# Reading the interface between a minibinder and a bacterial phosphoesterase

The binder covers a surface of the target, a bacterial phosphoesterase, that is built mostly from loops. These present prolines, aromatic rings and acidic side chains, while a neighbouring helix adds arginines.

Target sequence: MLIGLISDTHIPEARHELWPQVFDAFRGVDAILHAGDIHDLVVIDQLHDIAPTYAARGNGDGGSGGRPIQPFDHRLKEAWVLEFDGVRVGMTHDVPIPEYPPNLTLDRALLRYFGTTELDVLIYGDTHVEAIDQINGTLCVNPGSPTYPHNLETQLGTIGFLETSGGKAEATIWQLTGDGIAPFDWGKWKRPW

Starting minibinder, 63 residues: MKIIEELRRKHPDSKDLTKAFFKAIKEGAETGSLSEDELEELHHAAKVAIQVHLREQLKKRNQ

Folding the sequences together gives this model.
């Protein structure tokens, strides 16, 4: 299966709308996962027109910074446990930075949100910085932000894909260009912190 | 937590503060001097400092 990954869209705060190339890039995916800080739920409607969409409730979606509390939507939860081709995927917005010790604080977050540390994939957001890390048998993916990137050296923004087959998963990050997407250049990537 | 307040006072520059938080997280974990609750609180403070720093840089680009 092919799964679209997106996070921290901050609509309408960062931009009035998503870039058209985001919608074009996700056309034909089997599902879309939004890791939170949406904010306007019309973004879920727009993505759901392309494929079944699941969204984590981010801090800004819950009223952080004096923002509106987004209403109940069955596609919007604090945390998700989903399964694609035998791959267990957890998604929540705000976790400890997975590549940074101690990984025990990550395990506490996983137990809190999902009731287990046994996930094949974790999709998260919050930092607006793209990342792919393998931590204790879990593939941890932050797709960054397509509208409000915090990695200052790289782009207009990013999205991701998760590819699942036969109980295995692979993640990729893609940067937005003027009218499309391109593979993310990890050779120029720098940790912003 | 007092270490958070101390680090904020010692490091008024947001980039330096971010580095100081991650150093404190690493040392506290390796030495066992910080509890898991304290490490989680310190991780949260570090993420806030990162976001403040990056948002300040984005504002400067738009000027």
């Amino acid at each position: 299966m092919l799964i679209g990954l997106i996070s921290d869209t901050h609509i309408p705060e960062a931009r009035h709308e998503l870039w058209p190339q985001v919608f074009d890039a996700f056309r034909g995916v089997d599902a879309i996962l939004h890791a939170g800080d949406i904010h306007d739920l019309v973004v879920i409607d727009q993505l759901h027109d392309i494929a079944p969409t699941y969204a984590a409730r981010g801090n800004g979606d819950g009223g952080s910074g004096g923002r509106p509390i987004q209403p109940f939507d069955h596609r919007l939860k604090e945390a998700w446990v989903l399964e694609f081709d035998g791959v267990r995927v957890g998604m929540t917005h705000d976790v400890p930075i997975p590549e940074y010790p101690p990984n025990l604080t990550l395990d506490r977050a996983l137990l809190r949100y999902f009731g287990t540390t046994e996930l094949d994939v974790l999709i998260y957001g919050d930092t607006h910085v793209e990342a792919i890390d393998q931590i204790n048998g879990t593939l941890c993916v932050n797709p960054g932000s397509p509208t409000y990137p915090h990695n200052l050296e790289t782009q207009l923004g990013t999205i991701g894909f998760l590819e699942t087959s036969g109980g295995k998963a692979e993640a990729t990050i893609w940067q937005l260009t003027g009218d499309g997407i391109a593979p993310f250049d990890w050779g120029k990537w720098k940790r912003p912190w | 937590m007092k270490i958070i307040e101390e680090l904020r006072r010692k490091h008024p520059d947001s980039k330096d503060l971010t580095k100081a938080f991650f150093k404190a997280i690493k040392e506290g974990a390796e030495t066992g001097s910080l509890s898991e609750d304290e490490l989680e609180e310190l991780h949260h403070a570090a993420k806030v400092a990162i976001q403040v720093h990056l948002r300040e840089q984005l504002k400067k680009r738009n000027q």

Structures and outcomes alike are computed: a model's judgement of the interface settles each comparison, with no assay involved.

Target residues are always marked as such, and all others belong to the binder, which meets the target through helices 2 and 3. Each variant is built on and compared with the working design, the best so far.

## Variant 1: A29I+K47R+R61A

How does A29I+K47R+R61A compare with the starting design?

Result: It underperforms in silico. In the starting design, A29 on helix 2 rests against target P102. On helix 3, K47 forms salt bridges with target D94 and D126, and R61 hydrogen bonds to the backbone of target L152. Arginine keeps the charge at 47 but changes its shape, and alanine lacks the reach of R61. The variant cannot be placed reliably, so its new contacts are unknown.

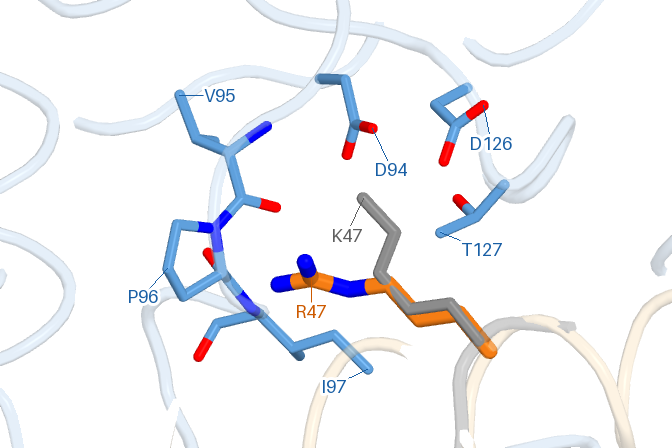
K47R overlaid on the earlier pose near target D94 and D126, with the old side chain gray, the new one orange and target residues blue. Dashes in these pictures mark polar contacts in a single prediction; the text counts only contacts that most of the models share.

## Variant 2: D37Q+H44A+K47I

What follows from D37Q+H44A+K47I, all on helix 3?

Result: A predicted loss, with no dependable pose. D37 normally pairs with target R108, whereas H44 has no steady partner. Glutamine removes the charge at 37, and isoleucine offers the target's aspartates only hydrocarbon, so missing salt bridges are a plausible cause.

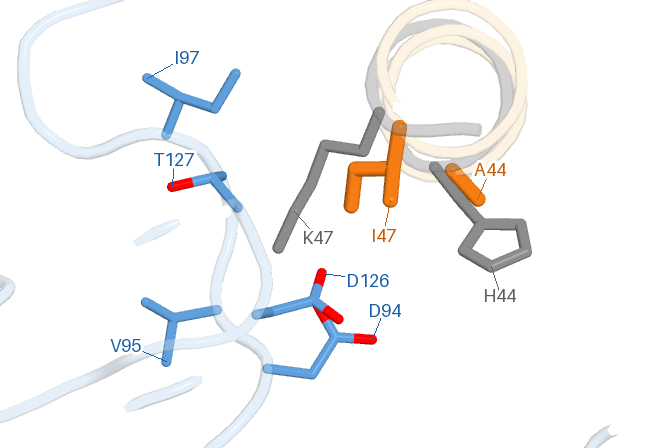
K47I and H44A on the earlier pose, with target D94, I97 and D126.

## Variant 3: E40W+L54V+R61E

Does E40W+L54V+R61E change the prediction?

Result: It is about level in silico, and the starting design stays. On helix 3, W40 trades a salt bridge with target R112 for packing against target V95, P96, L104 and A109. The shorter V54 keeps target H150 but loses target P192, and E61 lets go of target L152. The binder also shifts. New packing may offset the lost contacts, though the effects cannot be separated.

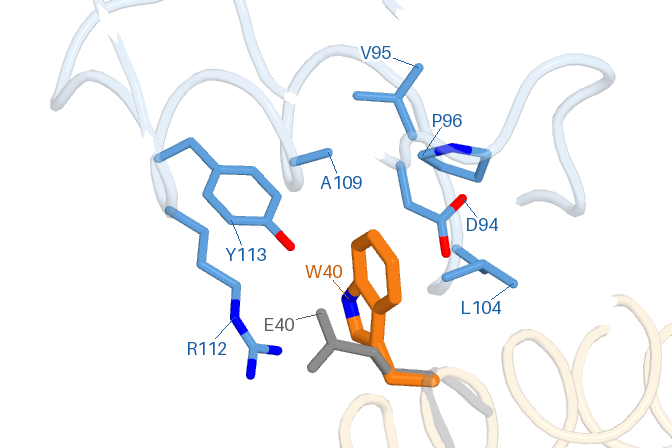
E40W among target V95, P96, L104 and R112, with the old binder laid onto the new pose.

## Variant 4: E36Q+D37Y+K47Y

What happens when E36Q+D37Y+K47Y makes three helix 3 positions neutral?

Result: The variant underperforms in silico. E36 and D37 both pair with target R108 in the working design, and K47 with the target's aspartates. Glutamine and tyrosine can hydrogen bond but cannot form salt bridges, which may be why no convincing pose emerges.

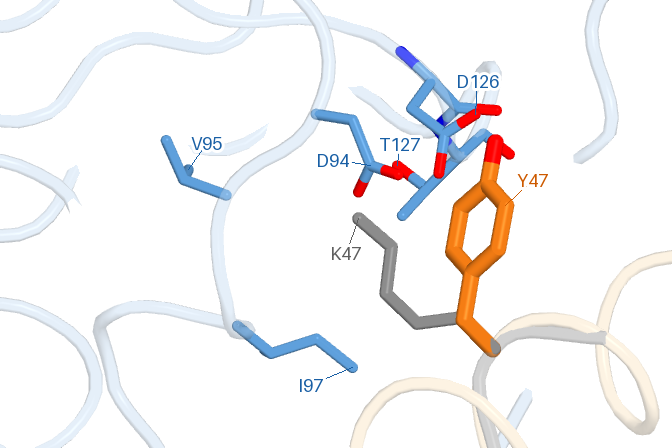
K47Y superimposed on the earlier pose beside target D94 and D126.

## Variant 5: F22Y+L39F+H43F

How does the aromatic set F22Y+L39F+H43F fare?

Result: The prediction is a loss. F22 on helix 2 ordinarily nestles against target I97, Y100 and W193. On helix 3, L39 grazes target T105 and H43 lies against target P96. An added hydroxyl or bulkier side chains might fit poorly here, but the variant's placement is too uncertain to tell.

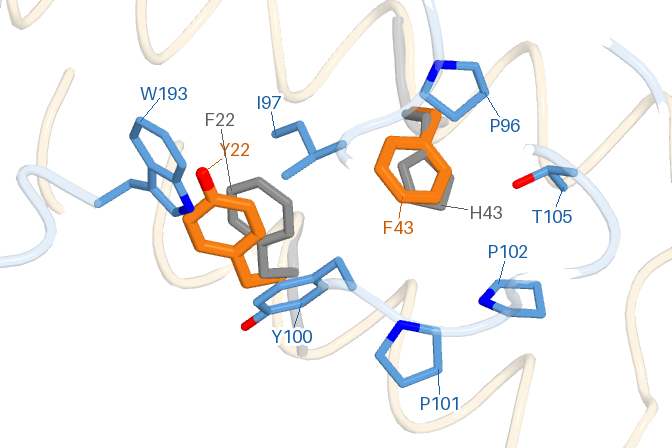
H43F and F22Y on the earlier pose, with target P96, I97, Y100 and W193.

## Variant 6: I25T+D37A+R55A

What do the smaller side chains of I25T+D37A+R55A bring?

Result: They bring a predicted loss and an unresolved pose. I25 on helix 2 only brushes target P101 and P102 beforehand, as R55 on helix 3 does target Y148 and H150. The salt bridge from D37 to target R108 is the clearest thing removed, although the lighter contacts may matter too.

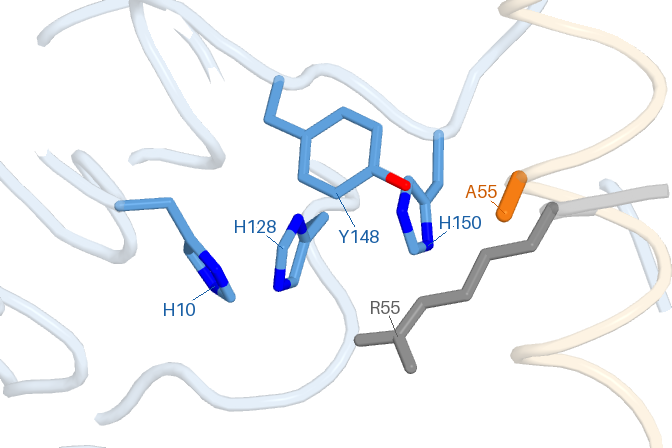
R55A overlaid on the earlier pose near target Y148 and H150.

## Variant 7: F22W+E40A+K47A

Where does F22W+E40A+K47A stand against the working design?

Result: It falls behind in silico. Tryptophan enlarges the ring at 22, while the alanines cannot supply the salt bridges of E40 to target R112 or of K47 to target D94 and D126. No trustworthy pose is found, as with every K47 replacement so far, which suggests that the lysine helps locate the binder.

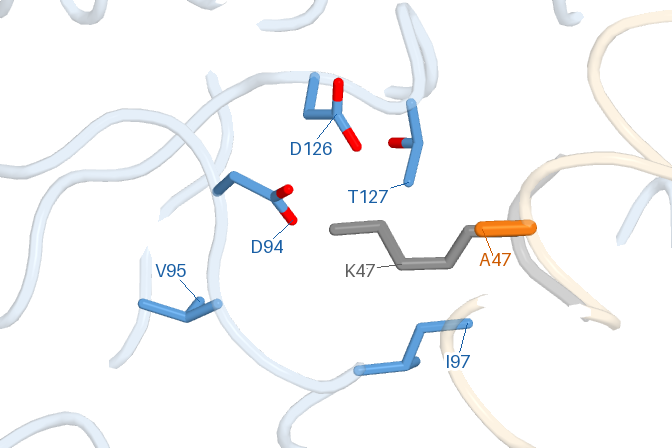
K47A on the earlier pose, with target D94, V95 and D126.

## Variant 8: E36K+R55E+R61M

What is the effect of rearranging charge with E36K+R55E+R61M?

Result: This variant underperforms in silico. K36 puts a positive charge where glutamate pairs with target R108, E55 reverses a charge near target Y148, and M61 lacks arginine's hydrogen bond donors for the backbone of target L152. Repulsion at 36 is possible, but there is no reliable pose in which to check.

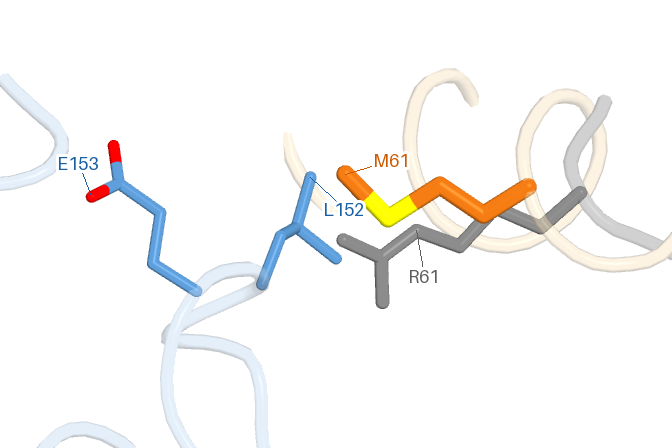
R61M superimposed on the earlier pose beside target L152 and E153.

## Variant 9: A24E+E40Y+H44K

How does the binder respond to A24E+E40Y+H44K?

Result: A large predicted gain makes this the working design. Y40 gives up the salt bridge to target R112 and lies against target P96, T105 and R108. K44 just grazes target P96, and E24 on helix 2 has no steady partner. Elsewhere, I25 gains target Y100, while T18 leaves target W193 and E36 loses its packing and backbone hydrogen bond with target R108.

An aromatic face suits proline's ring and arginine's hydrocarbon stem, so Y40 is a likely contributor. It is not tested alone, however, and W40 reaches target P96 in variant 3 without a net gain.

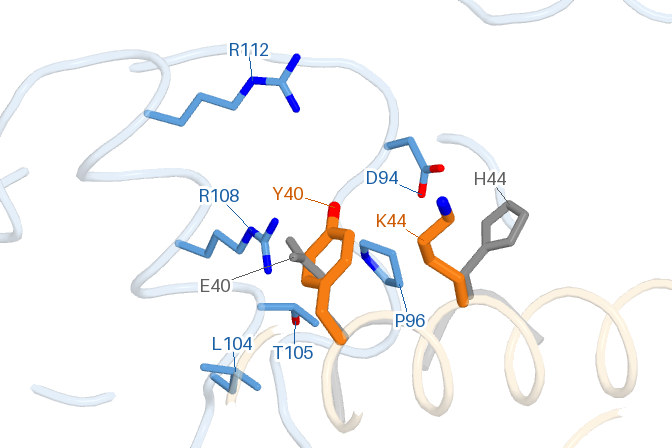
E40Y and H44K with target P96, T105, R108 and R112.

## Variant 10: F22W+E36Q+L58Y

What does F22W+E36Q+L58Y do to the new working design?

Result: It underperforms by a wide margin in silico. W22 retains target W193 but loses target I97 and Y100. On helix 3, Y58 keeps target L152 but loses target H150, and Q36 moves from target L104 to target N103 and R108. The larger rings reach less of the surface, suggesting a poorer fit.

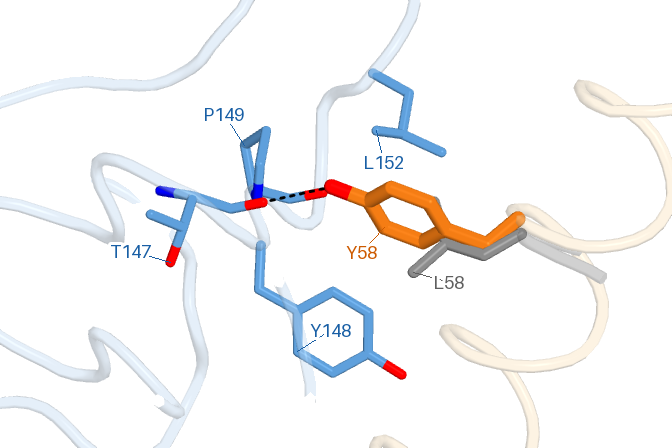
L58Y near target Y148 and L152, with the old binder laid onto the new pose.

## Variant 11: F22Y+Y40F+V48L

Do the conservative substitutions F22Y+Y40F+V48L make a difference?

Result: Yes, a large predicted loss. Y22 loses the hold that F22 has on target I97, Y100 and W193, perhaps because a hydroxyl is awkward in this nonpolar patch. F40 stays on target P96 but exchanges target T105 and R108 for target L104, A109 and R112. Position 48 on helix 3 has no steady contact before or after. Either aromatic change could be responsible.

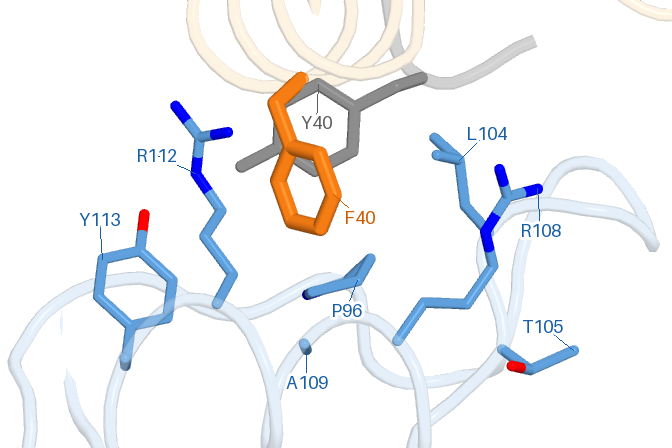
Y40F with target P96, L104, T105, A109 and R112.

## Variant 12: K47R+R55Y+R61M

How does K47R+R55Y+R61M perform?

Result: It trails the working design badly in silico, and its position on the target is uncertain. Arginine's broad tip may not fit between target D94 and D126 as lysine's compact one does. Y55 also adds a ring near target Y148, and M61 cannot keep the side-chain hydrogen bond to target L152, so the cause remains open.

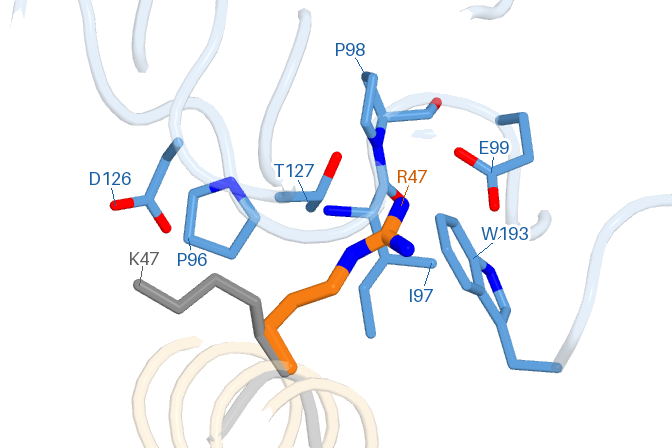
K47R on the earlier pose, with target P96, I97 and D126.

## Variant 13: K26M+E36T+L54D

What comes of K26M+E36T+L54D?

Result: The predicted loss is large, with no credible pose. In the working design, K26 on helix 2 brushes target Y100, E36 rests on target L104, and L54 sits against target H150 and P192. Burying aspartate's charge in place of leucine would be costly, which offers one explanation.

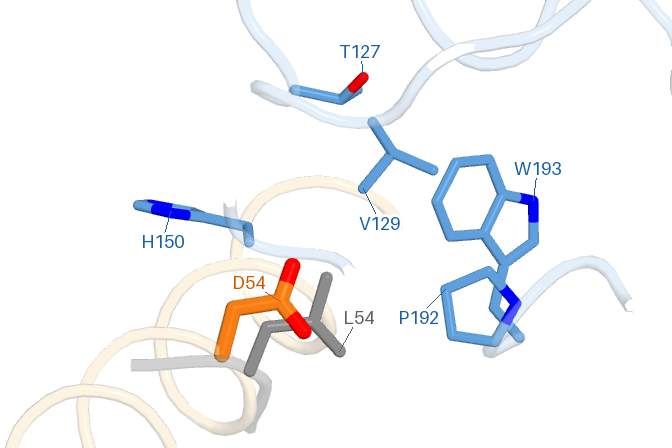
L54D overlaid on the earlier pose near target H150, P192 and W193.

## Variant 14: D37L+L54I+R61H

Which way does D37L+L54I+R61H move the prediction?

Result: It strongly underperforms in silico. L37 cannot form a salt bridge with target R108, H61 has less reach toward target L152, and I54 branches closer to the backbone than the leucine that meets target H150. With no secure placement of the variant, each is only a possible cause.

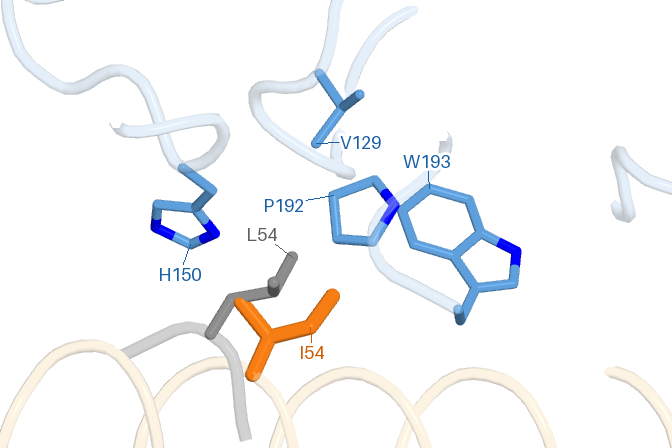
L54I with target V129, H150, P192 and W193.

## Variant 15: S14A+Q51H+H53Q

How does S14A+Q51H+H53Q compare?

Result: It outperforms the working design in silico and replaces it. On helix 3, Q51 has only a glancing contact with target D126 by this stage, whereas H51 hydrogen bonds to both its side chain and its backbone. Histidine's rigid ring, able to donate and accept hydrogen bonds, may suit this acidic loop.

Positions 14 and 53 have no steady contact before or after, though indirect effects are possible. Elsewhere, T18 regains target W193, I50 meets target T127 and Q57 bonds to the backbone of target H150, while L58 leaves target L152.

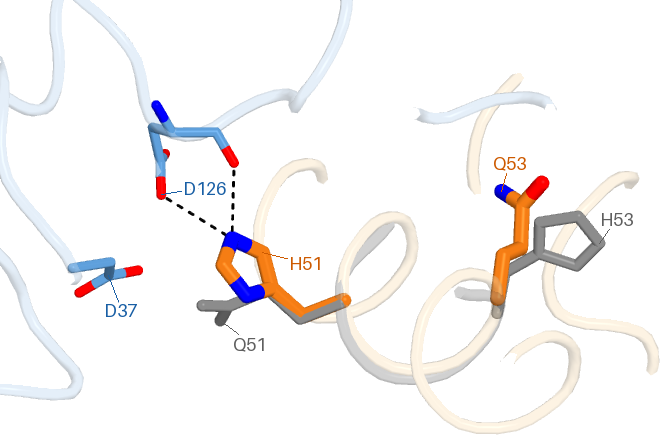
Q51H and H53Q with target D37 and D126, the old binder laid onto the new pose.

## Variant 16: K44H+I50M+L54F

What happens with K44H+I50M+L54F along helix 3?

Result: A large predicted loss follows. L54 by now lies against target H128, Y148 and H150; of these F54 keeps only target H150, adding target P192. M50 holds target W193 but loses target T127, and H44 reaches target N59. H51 also loses its bond to the side chain of target D126, so the reshaped side chains may disturb the helix's seating.

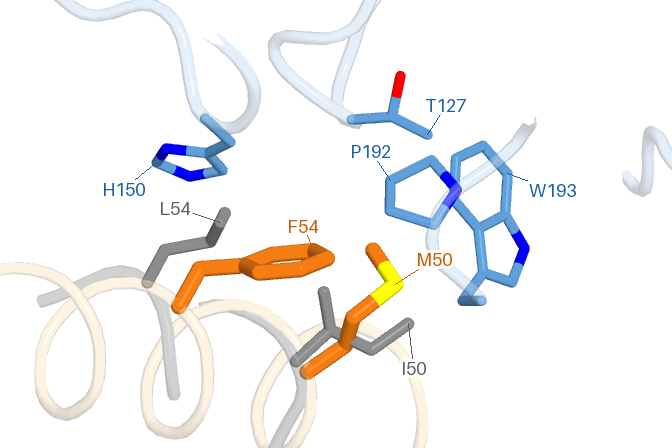
L54F and I50M near target T127, H150, P192 and W193, with the old binder laid onto the new pose.

## Variant 17: T18I+Y40F+H43N

Where does T18I+Y40F+H43N land?

Result: Far below the working design in silico. I18 on helix 2 still meets target W193. F40 and N43 both keep target P96, with F40 adding target R108, A109 and R112, and N43 bonding to the backbone of target I97. These local contacts do not explain the loss. The cost may lie elsewhere: F22 loses target W193, K26 loses target Y100, I50 loses target T127, and K44 approaches the like charge of target R112.

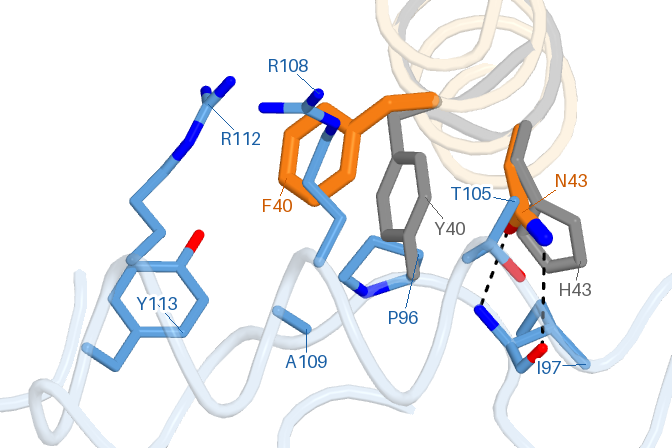
Y40F and H43N with target P96, I97, R108 and R112, the old binder laid onto the new pose.

## Variant 18: F22Y+E30L+L54F

What does F22Y+E30L+L54F yield?

Result: It underperforms heavily in silico. Y22 keeps target W193 and adds target Y100, so tyrosine is not simply excluded from this patch. L30 on helix 2 only skims the loop around target P101. F54 exchanges target H128 and Y148 for target P149. As in variant 16, I50 loses target T127 and H51 loses the side chain of target D126, here bonding to target H150. The repetition points to F54 without isolating it.

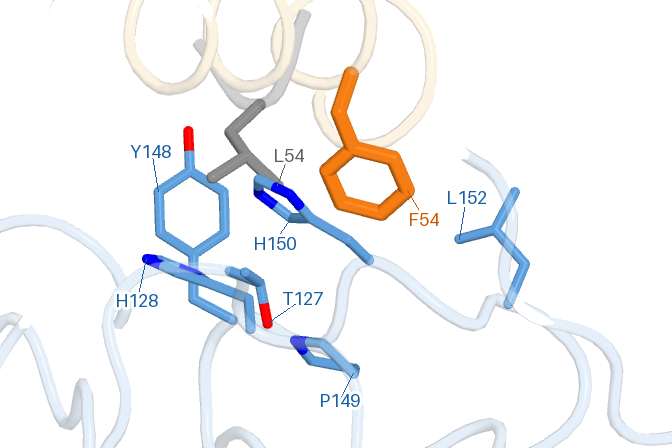
L54F with target H128, Y148, P149 and H150.

## The final design: S14A+A24E+E40Y+H44K+Q51H+H53Q

The best design is variant 15, which also carries the substitutions of variant 9. It far outperforms the start in silico, and its interface is predicted with confidence.

Final sequence: MKIIEELRRKHPDAKDLTKAFFKEIKEGAETGSLSEDELYELHKAAKVAIHVQLREQLKKRNQ

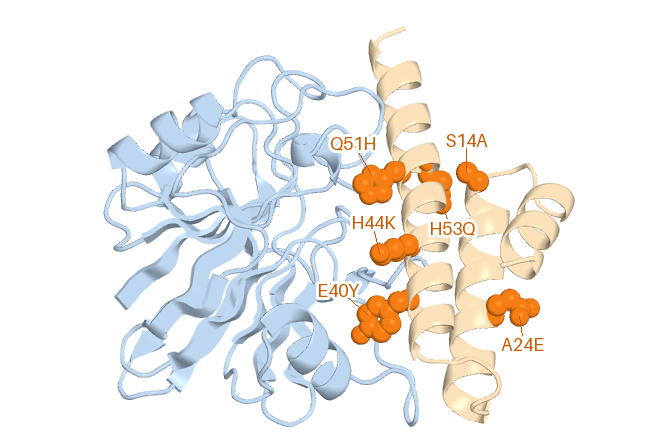
The whole final complex, with the target pale blue, the binder pale orange and side chains that differ from the start as orange spheres.

## What this target wants from a binder

The predictions favor a polar centre on helix 3: lysine at 47 to pair with target D94 and D126, and histidine at 51 to hydrogen bond with target D126. On one side, they favor tyrosine at 40 against target P96, with H43 alongside and acidic residues at 36 and 37 near target R108. On the other, they favor aliphatic packing, with I50 on target T127 and W193, L54 on target H128, Y148 and H150, and L58 on target Y148. Q57 and R61 add hydrogen bonds to the target's backbone. From helix 2, T18 and F22 cover target W193, while I25 and K26 cover target Y100.

The predictions argue against replacing K47, even with arginine, enlarging F22, removing the hydroxyl of Y40, or giving up the acids at 36 and 37. At 54, aspartate, isoleucine and phenylalanine all accompany large predicted losses, while valine appears in a level variant. Because every substitution is tested alongside others, these preferences are inferences from combinations.